The target is a helix-turn-helix domain-containing protein from Lactobacillaceae, and the binder is a 94-residue minibinder. Every structure and binding outcome here is computed rather than measured.

Target sequence: MSKLLELKIRNYEKIIHDHNRANKHFYDELLALVRQCEGRYKSVDKAPDDSPEWQAIVLKRTEQPVLSFRSRKMGDMSAHEAAEIRHEVVELYNRGYPTATIAHILGIIVSTASSTIANYRHQISSQNTVQSHERTRQLGANK

Starting design: MEFFEYIFERFRYQSGSRRYVFKLFRKALEDGDFEPFFDYLRDMGGKSAIVAIFFILSFLQEESSSSPGGSDPKQSRLSRFKKQLAEKLRDLEQ

In silico complex, binder last:
């Protein structure tokens, strides 16, 4: 695995780690607001729509962290860049990464990662078919 | 699933109906079938359902990115579930 691909993986992991930390903080704040509402009204269902406690919960939802990833189309890349990306897709696929994760690590559209994997799997399937035909021919020659 | 386990550690301190909804959600994730969860959610209403959905959506903004071996069929079902849940939330807020 290239040093550049390792950097891409580490950057992806940092983005996920930072998001998870922000989301834990958001969850704790939301839970605290819910408990304040329950402390006053015994149930959020009993809180008036215009109560400060309910309105704080509604407003807190707008502060929910959002995870997003930038992506590029392969058509916006040089032939060298595109070939390198296809190699990296296959490398990550063989390591067991899900298709969406591969796309996020590499900064490409999910459908591009999916089609690259499909082409790779077809190539492997064709190689296995050739090996099967080779074995069959050998067995037939002994008859 | 680190964030998922973090959220579920908090479930046991929520009210009974919200705790039960999270139990159904956890089972739906394990089974890969969310219909029993949505069946129960239809009988919930009001602010309790909205709050439960807020906590679940907070979790569902997470990708399964920390697990290289994630299931593609499971991810497709989860994406569909996120969409359905967001639609239910909009309906409840009217």
């Amino acid at each position: 695995m290239s040093k550049l691909l390792e950097l891409k993986i580490r950057n992806y992991e940092k983005i996920i780690h930072d998001h998870n930390r922000a989301n834990k903080h958001f969850y704790d704040e939301l839970l605290a607001l819910v408990r304040q509402c329950e402390g006053r009204y015994k149930s959020v269902d009993k809180a008036p729509d215009d109560s400060p406690e309910w309105q704080a919960i509604v407003l807190k939802r707008t502060e929910q962290p959002v995870l997003s990833f930038r992506s590029r189309k392969m058509g916006d890349m040089s032939a060298h860049e595109a070939a390198e990306i296809r190699h990296e897709v296959v490398e990550l696929y063989n390591r067991g990464y899900p298709t969406a994760t591969i796309a996020h690590i590499l900064g490409i559209i999910v459908s591009t990662a999916s089609s690259t994997i499909a082409n790779y799997r077809h190539q492997i399937s064709s190689q296995n078919t050739v090996q099967s035909h080779e074995r069959t021919r050998q067995l037939g020659a002994n008859k | 699933m680190e964030f998922f386990e973090y959220i579920f550690e908090r479930f046991r301190y929520q009210s009974g109906s919200r705790r039960y909804v999270f139990k159904l959600f956890r089972k739906a994730l394990e089974d890969g079938d969310f219909e029993p969860f949505f069946d129960y959610l239809r009988d919930m209403g009001g602010k309790s359902a909205i709050v439960a959905i807020f906590f679940i959506l907070s979790f569902l903004q997470e990708e399964s990115s920390s697990s290289p071996g994630g299931s593609d069929p499971k991810q497709s079902r989860l994406s569909r579930f996120k969409k359905q849940l967001a639609e239910k939330l909009r309906d409840l807020e009217q």

The binder's fourth helix lays Val51, Phe54 and Phe55 on a hydrophobic patch that includes target Leu30, Val34 and Trp54, while its Lys47 and Ser48 engage target Asp49 and Asp45. Its first helix lies against target Lys24, Tyr27 and Asp28. Each round makes replacements in the parent sequence, the best design so far.

Problem: Does changing arginine 18 to methionine and glutamate 62 to glutamine make a weaker or stronger partner?

Solution: Stronger, by prediction. In helix 2, Met18 gives up a salt bridge to target Glu38. Loop residue 62, which only grazed target Asn20, now packs and hydrogen-bonds there, a natural pairing of amides. Neither replacement can be credited alone, and both carry forward.

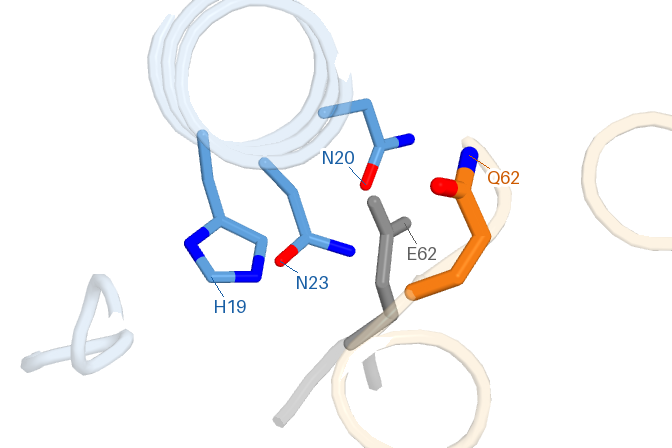
Glutamate 62 to glutamine near target His19, Asn20 and Asn23, with the old side chain gray, the new orange and the target blue. Throughout, dashed lines are the polar contacts of just the one model drawn; some don't hold up in repeat predictions, and the text doesn't count them.

Problem: Do phenylalanine 3 to leucine, serine 66 to threonine and glutamate 93 to proline leave binding better or worse?

Solution: Far worse, with no reliable complex predicted. Binder Phe3 packed on target Lys24, Glu93 paired with target Arg61, and Ser66 had no lasting contact. Proline removes that charge and may disturb helix 5, but the blame cannot be assigned.

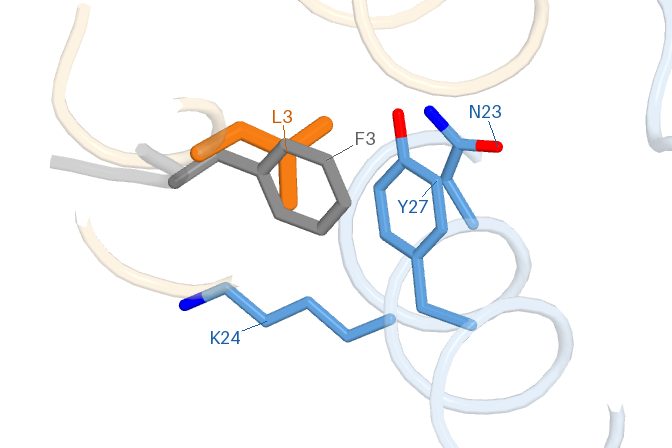
Phenylalanine 3 to leucine near target Asn23, Lys24 and Tyr27.

Problem: Suppose we change glutamine 14 to serine. What happens?

Solution: Predicted binding weakens sharply, leaving no dependable pose. This loop residue only brushed target Arg35, so its contacts do not explain the loss.

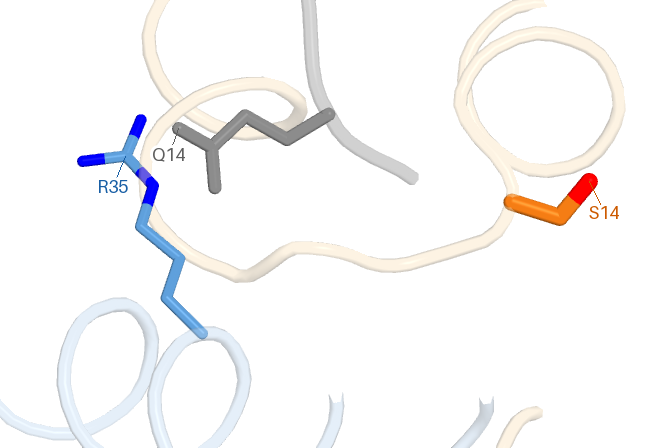
Glutamine 14 to serine, overlaid on the parent pose near target Arg35.

Problem: Do arginine 10 to glycine and phenylalanine 54 to glutamine improve binding?

Solution: No, predicted binding stays about level. Gly10 trades packing on target Tyr27 and a salt bridge to Asp28 for a backbone hydrogen bond to target Arg35. Gln54 loses target Ile57 but keeps Leu30 and hydrogen-bonds to target Arg61 and Gln64. The parent sequence stays.

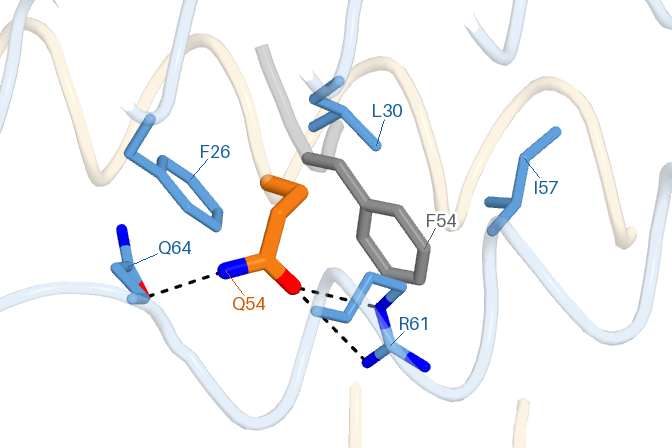
Phenylalanine 54 to glutamine among target Leu30, Ile57, Arg61 and Gln64.

Problem: Is the glutamine 62 to arginine variant a weaker or stronger partner?

Solution: Neither, the prediction suggests. Arginine still packs on target Asn20 but drops the hydrogen bond, and the binder's first helix loses some packing on target Lys24 and Tyr27. The contacts do not explain why this costs so little, and Gln62 stays.

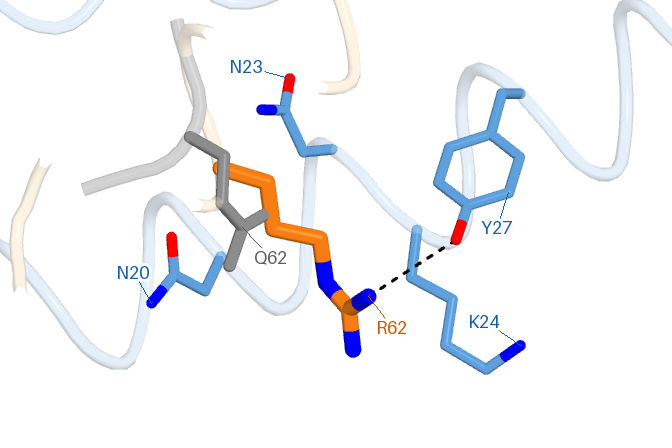
Glutamine 62 to arginine near target Asn20 and Asn23.

Problem: Do glycine 45 to tyrosine and glutamate 93 to aspartate leave binding better or worse?

Solution: Much worse, and the modelled pose is unreliable. Tyrosine may crowd a loop that just skimmed target Asp45, or the shorter aspartate may miss glutamate's salt bridge to target Arg61.

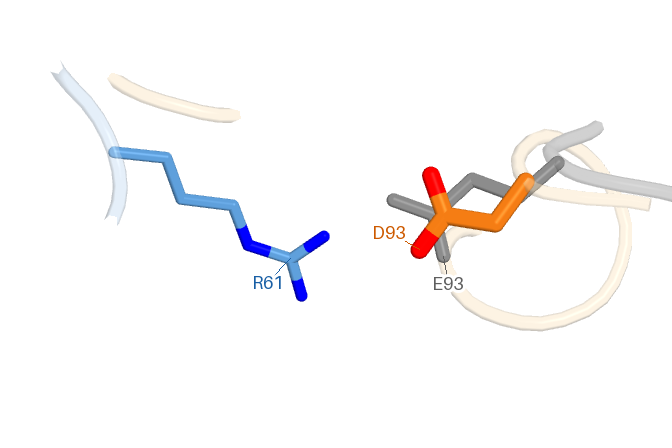
Glutamate 93 to aspartate, overlaid on the parent pose near target Arg61.

Problem: What would changing phenylalanine 11 to leucine do?

Solution: Binding is predicted to fall steeply, with no convincing complex. The ring, in helix 1, packed on target Tyr27 and Leu31. Leucine is also hydrophobic, so size or aromatic shape probably matters here.

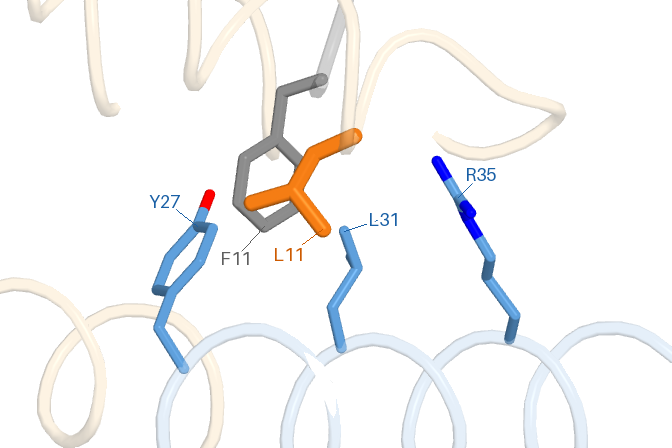
Phenylalanine 11 to leucine, overlaid on the parent pose near target Tyr27 and Leu31.

Problem: Does phenylalanine 54 to glutamine help on its own?

Solution: No, computed binding is about the same. Hydrogen bonds to target Arg61 and Gln64 again replace packing on Ile57, and binder Ile50 gains contact with that arginine. This site seems to border hydrophobic and polar surfaces, suiting either residue. The parent sequence is unchanged.

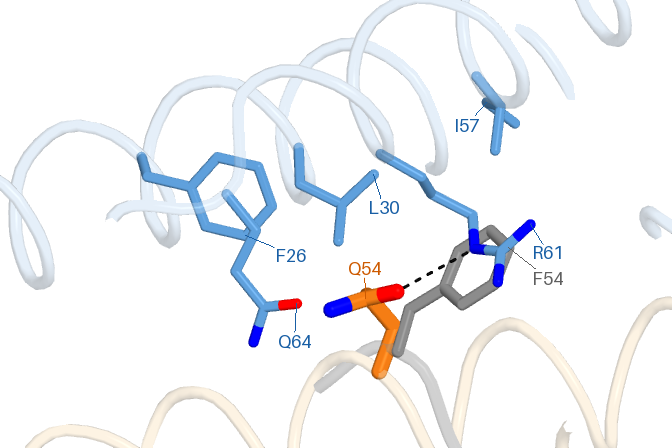
Phenylalanine 54 to glutamine near target Ile57, Arg61 and Gln64.

Problem: Do serine 48 to histidine and serine 67 to isoleucine make a weaker or stronger partner?

Solution: Far weaker, with no trustworthy pose predicted. Binder Ser48 hydrogen-bonded to target Asp45 through both backbone and hydroxyl, while Ser67 had no stable contact. Histidine may fit poorly there, though neither replacement is tested alone.

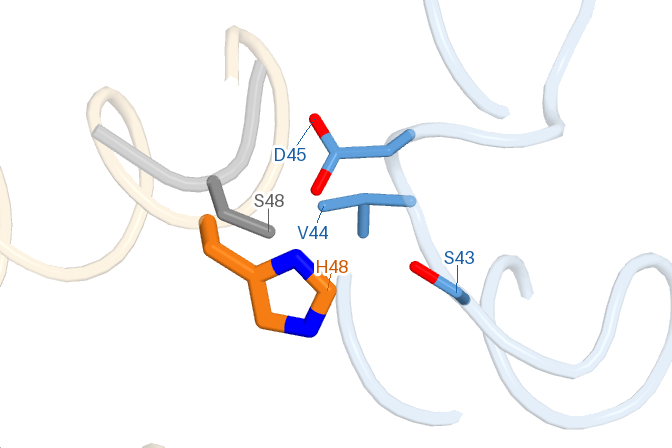
Serine 48 to histidine, overlaid on the parent pose near target Val44 and Asp45.

Problem: Does valine 51 to phenylalanine leave binding better or worse?

Solution: Much worse, as the prediction finds no credible complex. Valine nestled against target Val34 and Trp54, where a ring probably has too little room.

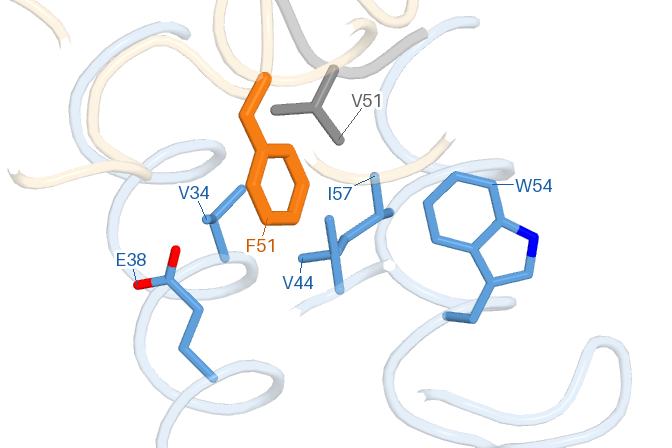
Valine 51 to phenylalanine, overlaid on the parent pose near target Val34 and Trp54.

Problem: Suppose we combine arginine 10 to glycine, phenylalanine 54 to glutamine and glutamine 61 to asparagine. What happens?

Solution: Predicted binding improves. The first two make much the same exchanges as in round 4, which came out level, so Asn61 makes the difference in this combination. It keeps glutamine's contacts with target His19 and Gln64 and adds hydrogen bonds to target Asn23 and the Pro65 backbone. The shorter amide seems to fit the end of helix 4 better, although binder Gln62 loses its bond to target Asn20. All three carry forward.

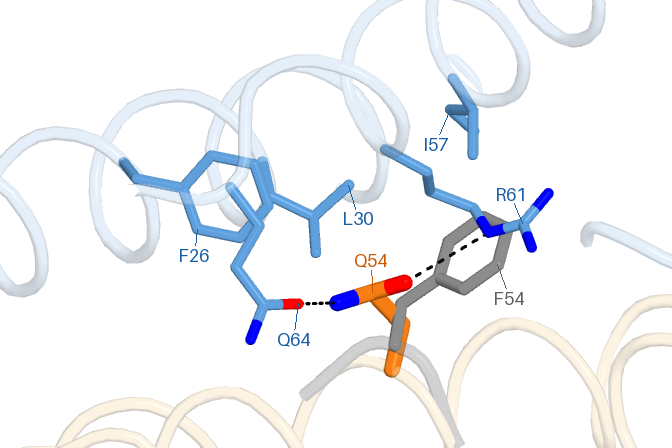
Phenylalanine 54 to glutamine beside target Leu30, Arg61 and Gln64.

Problem: Do phenylalanine 3 to isoleucine and glutamine 14 to serine improve binding?

Solution: No, modelled binding changes little. Ile3 loses the ring's packing on target Lys24 and Tyr27, while Ser14 turns glancing contacts into a hydrogen bond with target Glu38. Given round 3, serine's effect apparently depends on the surrounding sequence. Neither is kept.

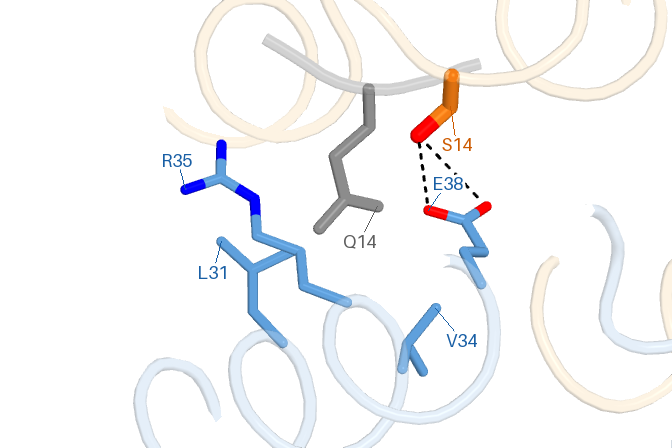
Glutamine 14 to serine near target Arg35 and Glu38.

Problem: Do phenylalanine 3 to leucine and glutamine 62 to serine make a weaker or stronger partner?

Solution: Weaker, by prediction. Leu3 loses hold of target Lys24 and Tyr27. Ser62 hydrogen-bonds to target Asn20 but lacks glutamine's packing and its bond to Asn23, and binder Asn61 loses its added bonds. Either replacement could be responsible.

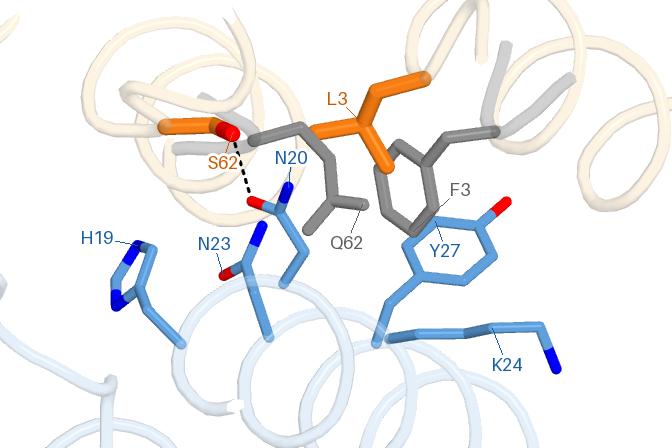
Glutamine 62 to serine and phenylalanine 3 to leucine along target Asn20, Asn23, Lys24 and Tyr27.

Problem: Do isoleucine 50 to lysine and glutamate 63 to asparagine leave binding better or worse?

Solution: Worse, in the model. Ile50 packed on target Trp54 and Arg61, whereas lysine hardly meets that arginine, perhaps through charge repulsion. Asn63 keeps a backbone bond to target Asn20 but loses packing on Ile16 and Leu67. Both losses may contribute.

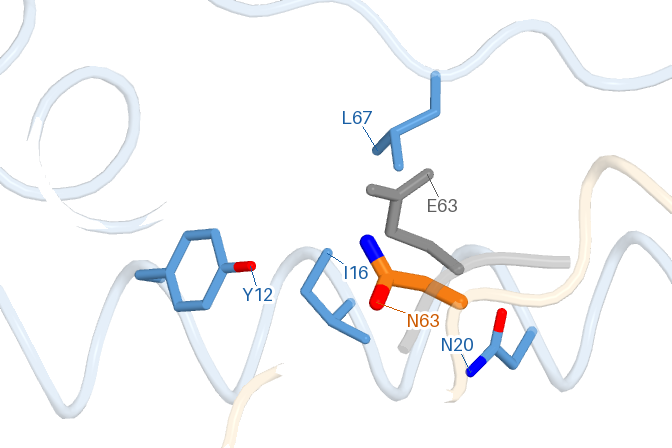
Glutamate 63 to asparagine near target Ile16, Asn20 and Leu67.

Problem: What would glycine 45 to asparagine, lysine 47 to glycine and leucine 57 to valine do together?

Solution: Predicted binding drops heavily, leaving the pose uncertain. Binder Gly45 and Leu57 made only slight contact, but Lys47 packed on target Val44 and Trp54 and formed a salt bridge with Asp49. Losing that side chain is a plausible, unproven cause.

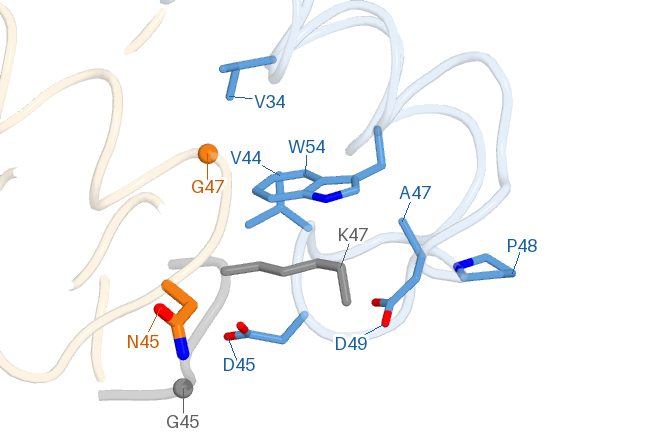
Lysine 47 to glycine and glycine 45 to asparagine, overlaid on the parent pose near target Asp45, Asp49 and Trp54.

Problem: Does isoleucine 7 to phenylalanine improve binding?

Solution: Yes, computed binding rises. Both residues pack on target Tyr27 and hydrogen-bond to it through the backbone, but a ring may cover the tyrosine better. Binder Tyr6 also gains packing on target Lys24, while Leu89 leaves target Arg61. Phe7 carries forward.

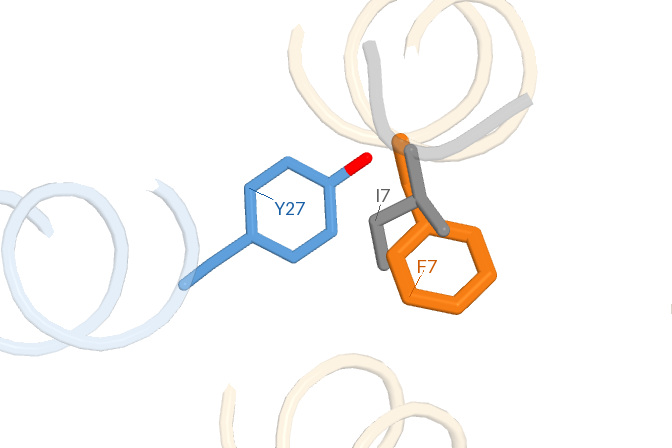
Isoleucine 7 to phenylalanine against target Tyr27.

Problem: Is the glutamine 14 to proline variant a weaker or stronger partner?

Solution: Weaker, the prediction says. Glutamine's hydrogen bond to target Glu38 gives way to a faint touch on Leu31. Binder Tyr6 and Phe7 also lose contacts around target Tyr27, suggesting that the rigid proline shifts helix 1.

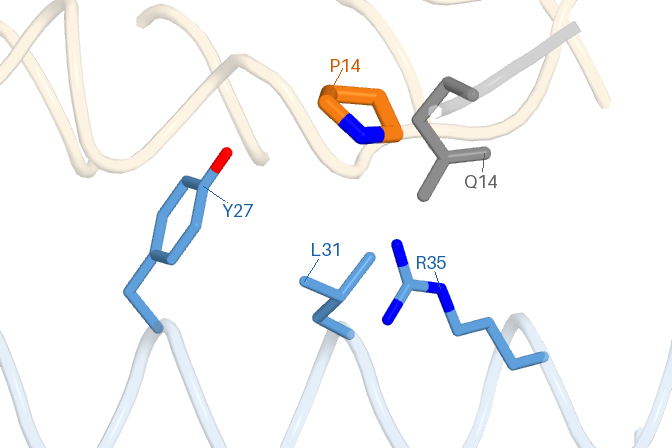
Glutamine 14 to proline near target Tyr27, Leu31 and Arg35, with the old binder overlaid on the new pose.

The best design comes from round 16 and carries Phe7, Gly10, Met18, Gln54, Asn61 and Gln62. It is predicted, with a confident interface, to bind far better than the starting design.

Final design: MEFFEYFFEGFRYQSGSMRYVFKLFRKALEDGDFEPFFDYLRDMGGKSAIVAIQFILSFLNQESSSSPGGSDPKQSRLSRFKKQLAEKLRDLEQ

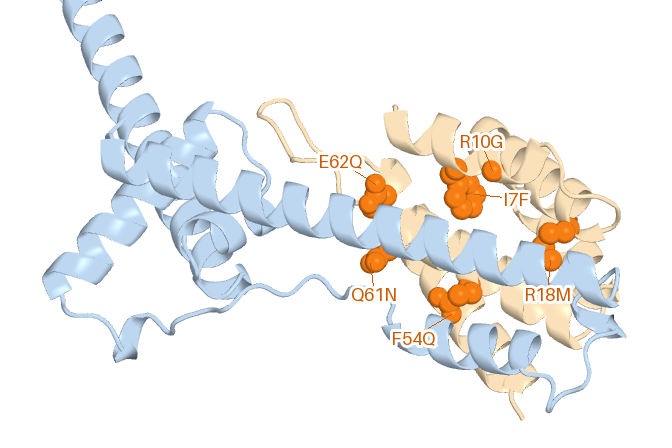
The final complex, with the target pale blue, the binder pale orange and side chains that differ from the start as orange spheres.

The predictions favor aromatic rings at binder positions 7 and 11 against target Tyr27, and a compact hydrophobic residue at 51 against target Val34 and Trp54. Binder Phe55, never varied, covers the patch between them. Position 54 accepts phenylalanine or glutamine. Asparagine is favored at 61 for hydrogen bonding around target Asn23, with a long polar side chain at 62.

On less direct evidence, the predictions favor keeping binder Lys47 and Ser48 by target Asp49 and Asp45, Ile50 and Glu93 by target Arg61, and Gly45 and Glu63 in the loops. They argue against a bulky ring at binder position 51, leucine at 11 and proline at 14, where serine is also risky.